User: This nanobody covers a surface of helices, a strand and a loop on a VRR-NUC domain-containing protein from Veillonella. How does it sit there?

Target: MEWTEKQVEAFMKSEAQKRGCLFYKFVSPGNDGVPDRILITKNGRVHFIELKTTKGRLSPTQQVQIGRLEEHNAQVCVVRGKEGVINFFEEAGL

Starting binder: EVQLLESGGGEVQPGGSLRLSCAASGFTLDDYDMSWYRQAPGKQREWVSTIYDDGGLDYAESVKGRFTISRDNAKNTLYLQMSSLRAEDTAVYYCARIPEFNSGRRRENSSAVWGQGTLVTVKP

Predicted complex (target, then binder):
């Protein structure tokens, strides 16, 4: 069963709240393609999150912004579908 | 142990061609979306092209029609065929594994992986 991006976002919000994480929409006017969300853990670690469906593709502007964030050593990743959310929290130890 | 190693950079005249290679080790390349980026001196890192794990292709507008991304799964190697090169293509070129979490193919840490880069110089 494939979730919409809205369903993935809602699930990730719920899972973040259970773990005491902040989960904010990220907008940077003039910088199209920045990741959709910022997740902040209890210990202050910041994750930039691009949410996608299982088959969703990054736009060109999203590709640019991910590259810039990586160049500056920011933690950024793409999270796809329900299982992507589950795997993100497992890998992060949250 | 997870590594990307670029090669094939060099000097070329305007209008010339080069083929860049990126050998992957420590992971199966076609399980991931793979990208080329480039960075000219004093400029921000710029996205060039992506080949998706399902074989789909995408290109920055500035390179469409001139560059072709491809992979050879038997050699676990990503390629960028560059033609009609221009002075503005001068940059260090990087291959990258895009960091992502999904249901399917992950066997190891889904962190970003970047190569060390290979320099392409298009002479004036």

Expert: The binder's framework lies against the target helix carrying Gln63 and Glu71. CDR2 meets the target loop at Arg57, while CDR3 follows the strand from Cys77 to Arg80 and reaches the next helix. Numbering is sequential along each chain. All structures and outcomes here are computed predictions, not measurements.

User: Would F101Y outcompete the starting design?

Expert: No, plausibly it would lose. Binder Phe101 rests against target Cys77, Gly84, Asn87, Phe88 and Glu91. Tyrosine adds only a hydroxyl, but no reliable pose emerges to explain the loss.

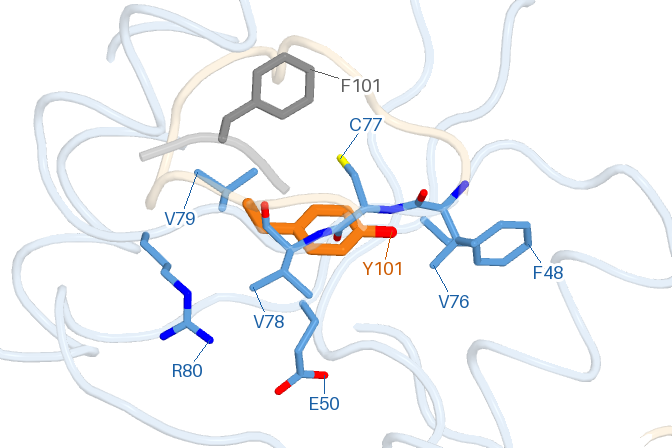
F101Y overlaid on the earlier pose, with the old side chain gray, the new one orange and target residues, including Cys77 to Arg80, blue. In every panel, a dashed line is a polar contact in that particular model; the discussion ignores those that don't recur across predictions.

User: What's the likely effect of E100V?

Expert: Likely a loss in binding. Binder Glu100 touches target Val78 and forms a salt bridge with Arg80. The variant's placement is uncertain, but uncharged valine cannot supply that bridge.

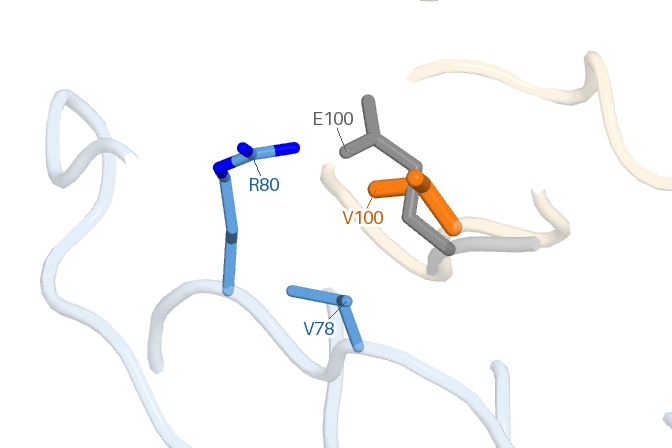
E100V beside target Val78 and Arg80.

User: Determine whether binding rises after D54S.

Expert: No, predicted binding falls. Binder Asp54 in CDR2 pairs with target Arg57. Losing that charge pair probably matters, though the serine design has no dependable pose.

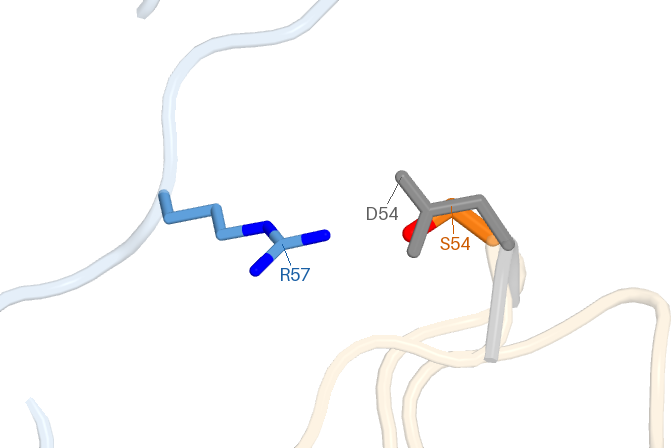
D54S overlaid on the earlier pose, near target Arg57.

User: Is P99R+F101Y a stronger binder?

Expert: Yes, it is predicted to be stronger, and becomes the best design so far. Both positions keep their contacts, including backbone hydrogen bonds to the target strand, and binder Glu100 gains packing against target Arg80. Since F101Y alone loses, P99R appears responsible, perhaps because arginine frees the backbone from proline's constraint.

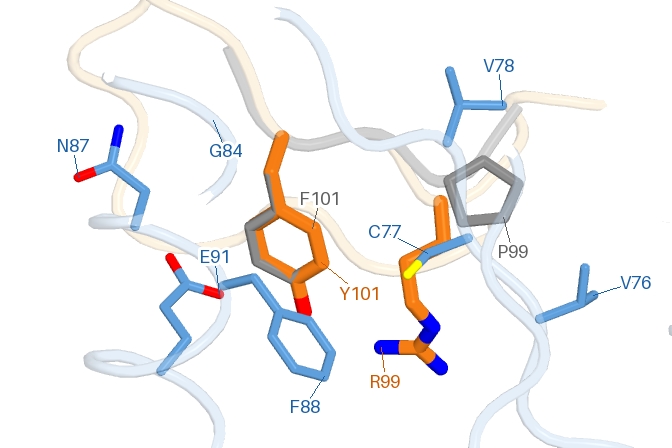
P99R+F101Y with target Cys77, Val78, Asn87 and Phe88.

User: Is that design a better binder with T50N added?

Expert: No, they're predicted to be on par, so Thr50 stays. Either side chain hydrogen-bonds to target Gln63, which suggests that both small polar residues can do this job.

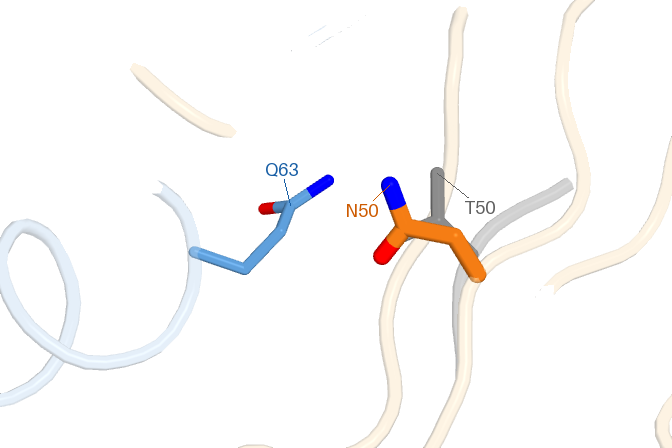
T50N beside target Gln63.

User: Does N102P sacrifice binding strength?

Expert: No, predicted strength is preserved. Binder Asn102 leans on target Arg80 and bonds through its backbone to Asn87. Proline only grazes them, and binder Ser103 leaves target Glu83. Those contacts seem dispensable here, but without a gain, Asn102 stays.

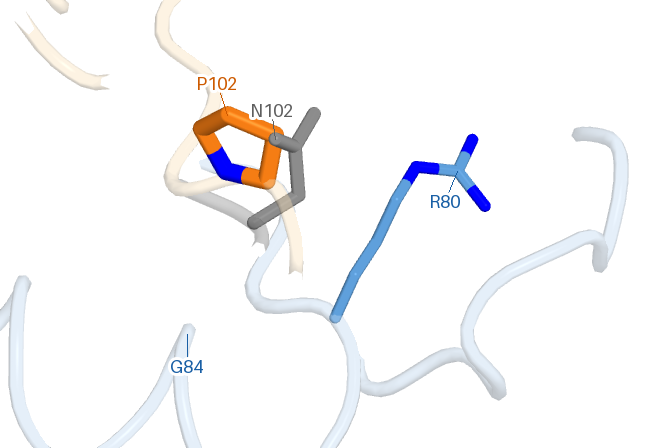
N102P near target Arg80 and Gly84.

User: Would D54Y outcompete the best design so far?

Expert: No, plausibly it would lose heavily. Tyrosine removes the salt bridge to target Arg57, as serine does, and adds a bulky ring. Crowding may worsen the loss, though no trustworthy pose shows it.

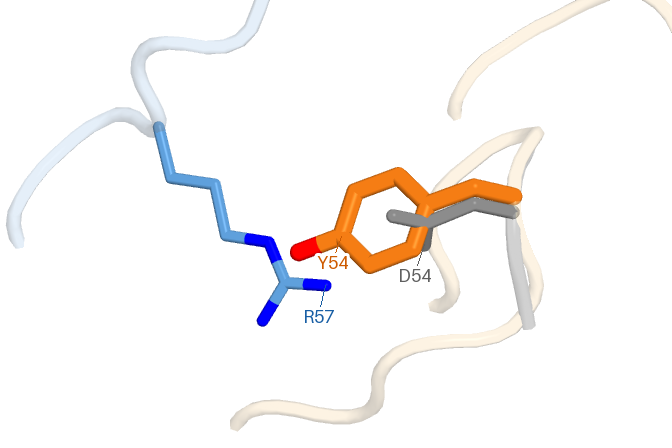
D54Y overlaid on the earlier pose, near target Arg57.

User: What's the likely effect of S103D?

Expert: Likely no real change, so it is not kept. Aspartate sits against target Glu83 just as serine does, and the site apparently tolerates the added negative charge.

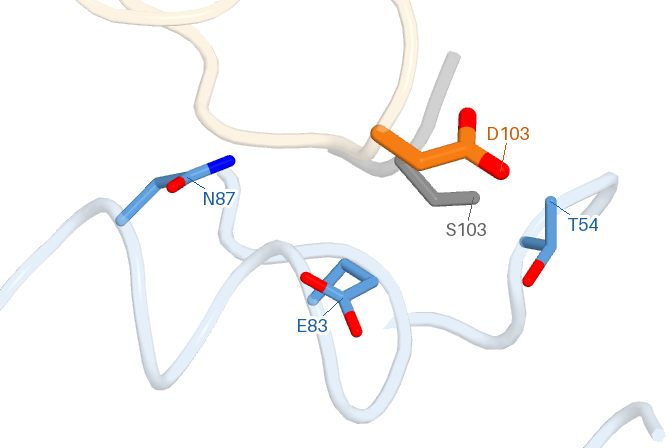
S103D with target Thr54, Glu83 and Asn87.

User: Determine whether binding rises after Y101E+R107N.

Expert: No, it is predicted to fall sharply, with no settled pose. Binder Tyr101 fits between the target's strand and helix, whereas Arg107 only brushes target Glu91. Putting a charge beside nonpolar Cys77 and Phe88 on the target could be costly, but the two replacements cannot be separated.

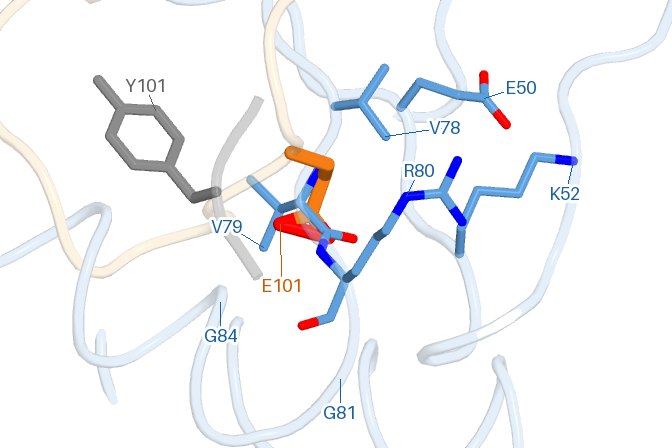
Y101E overlaid on the earlier pose, near target Val78, Arg80 and Gly84.

User: Is E100I+Y101K a stronger binder?

Expert: No, it is expected to be far weaker, and cannot be placed reliably. Isoleucine gives up the salt bridge to target Arg80, while lysine swaps a well-packed ring for a flexible, charged chain. Either or both could account for the loss.

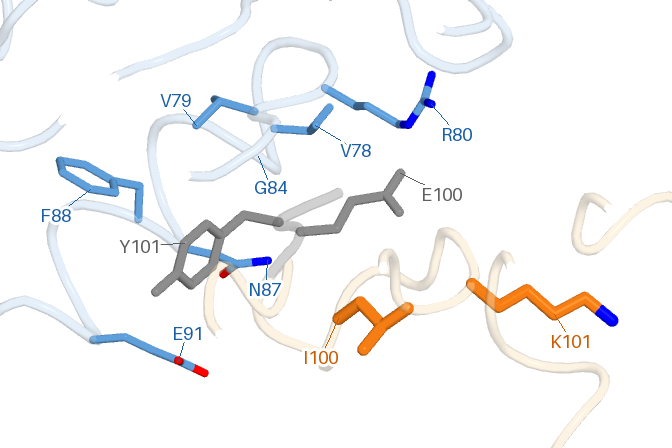
E100I+Y101K overlaid on the earlier pose, near target Val78, Arg80 and Phe88.

User: Is the S103A+A112S version better than the best design so far?

Expert: No, they're modelled as on par, and neither replacement is kept. Binder Ala103 still touches target Glu83, and Ser112 turns a faint contact with target Glu70 into a hydrogen bond. Binder Glu100 loses its packing against target Arg80, so the changes may offset each other.

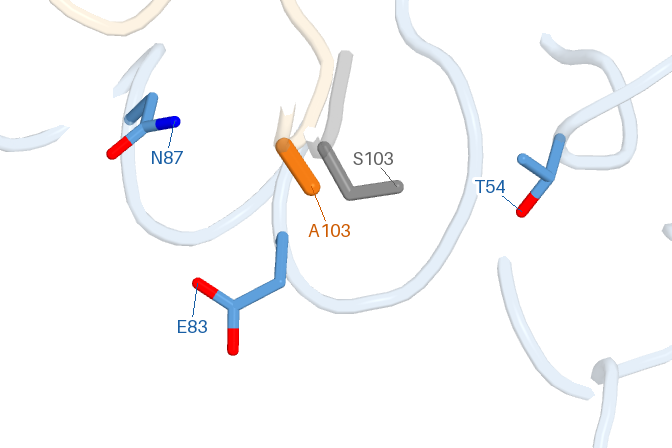
S103A with target Thr54, Glu83 and Asn87.

User: Does S103R sacrifice binding strength?

Expert: No, predicted strength improves, and S103R is carried forward. Binder position 103 shifts from target Glu83 to Arg80, bringing two positive charges close. Binder Asn102 gains a hydrogen bond to the backbone of target Arg80 and contact with Glu83, but loses its bond to Asn87. Binder Glu100 also loses packing against Arg80. These mixed changes do not clearly explain the gain.

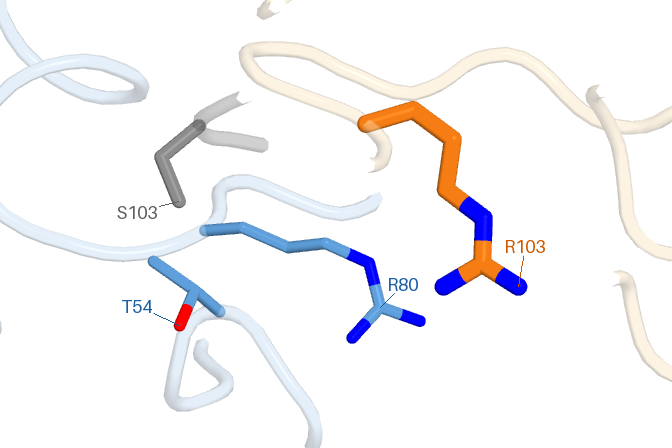
S103R near target Thr54 and Arg80, with the old binder overlaid on the new pose.

User: Would adding N102S outcompete that design?

Expert: Yes, plausibly it would, making this the best design so far. Binder Ser102 still touches target Arg80, and trades asparagine's other contacts for the backbone hydrogen bond to Asn87. Binder Arg103 moves from target Arg80 to Glu83, Glu100 settles against Arg80 again, and the backbone of binder Arg107 bonds to target Glu91. The smaller side chain may let CDR3 arrange its charges more favorably.

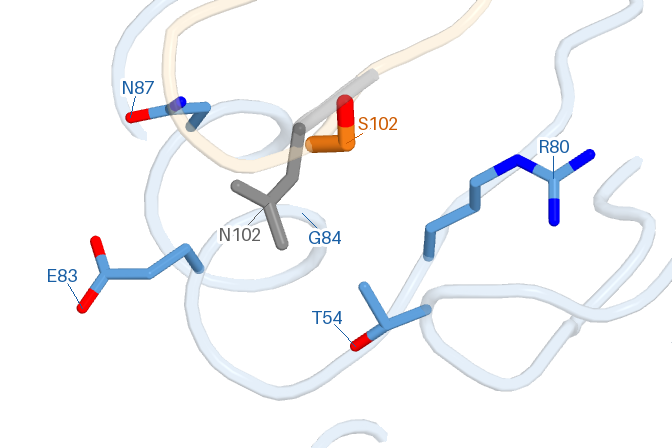
N102S with target Arg80, Glu83, Gly84 and Asn87.

User: What's the likely effect of Y52E?

Expert: Likely a large loss in binding. Binder Tyr52 lies against target Arg57 and hydrogen-bonds to Gln63 and the Leu58 backbone. Glutamate yields no convincing pose, suggesting that a charge complementary to Arg57 cannot replace the ring and its hydroxyl.

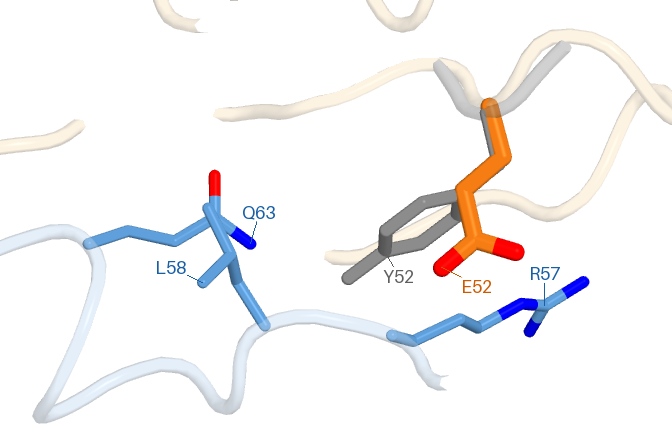
Y52E overlaid on the earlier pose, near target Arg57, Leu58 and Gln63.

User: Determine whether binding rises after Y52I+D54P.

Expert: No, computed binding falls steeply. Binder Ile52 still touches target Arg57 but lacks tyrosine's hydrogen bonds, and Pro54 makes no lasting contact. Binder Asp58 takes over the salt bridge to Arg57, apparently without making up for the combined loss.

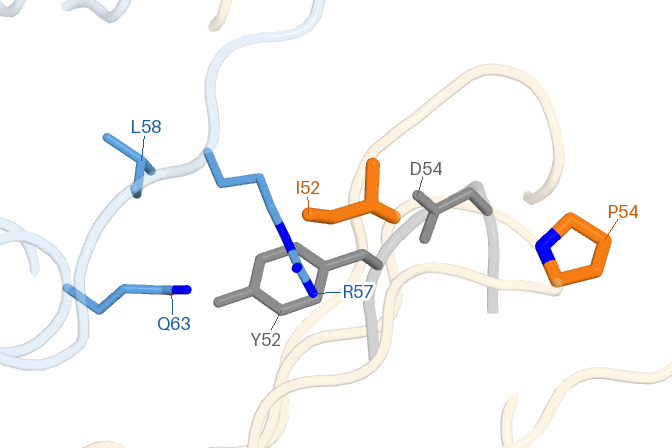
Y52I+D54P with target Arg57, Leu58 and Gln63.

User: Is R105T a stronger binder?

Expert: No, it is predicted to be weaker. Arginine and threonine both merely skim target Asn87, and binder Arg107 even gains packing against target Glu91, so the contacts leave this loss unexplained.

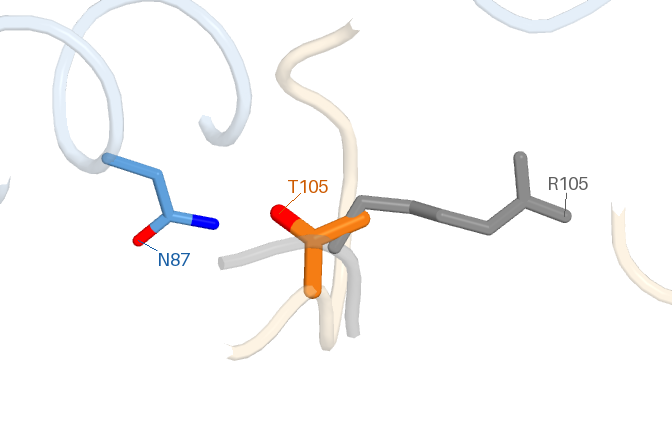
R105T beside target Asn87.

User: Which design is best overall?

Expert: The one carrying P99R+F101Y+N102S+S103R. Its predicted binding is far better than the starting design's, with moderate confidence in the modelled interface.

Its sequence: EVQLLESGGGEVQPGGSLRLSCAASGFTLDDYDMSWYRQAPGKQREWVSTIYDDGGLDYAESVKGRFTISRDNAKNTLYLQMSSLRAEDTAVYYCARIREYSRGRRRENSSAVWGQGTLVTVKP

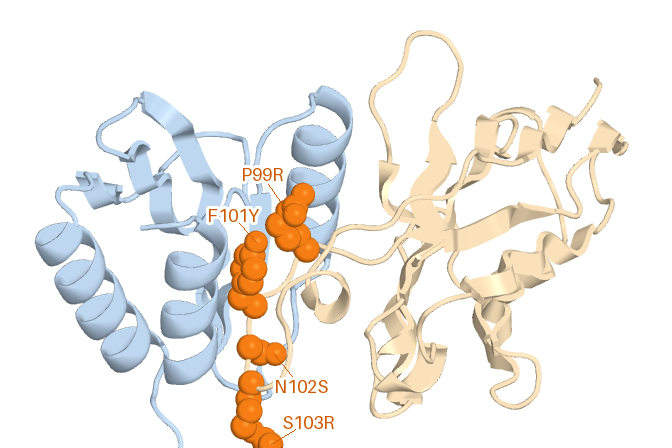
The whole final complex, with the target pale blue, the binder pale orange and side chains that differ from the start as orange spheres.

User: What does this target want from a binder?

Expert: The predictions favor acidic side chains at binder positions 54 and 100, facing target Arg57 and Arg80, and tyrosine at 52 for both packing and hydrogen bonds. They favor a CDR3 backbone paired with the target strand, with an aromatic ring at 101 against target Cys77 and Phe88. Binder framework residues Tyr37, Gln39, Trp47 and Trp114 cover the Gln63 helix, though no replacement tests them.

Within CDR3, the preferred combination has arginine at 99 and 103, a small serine at 102, and Arg105 retained. The predictions disfavor removing either acid or replacing the rings at 52 and 101 with charged side chains, although the evidence at 101 comes only from paired replacements.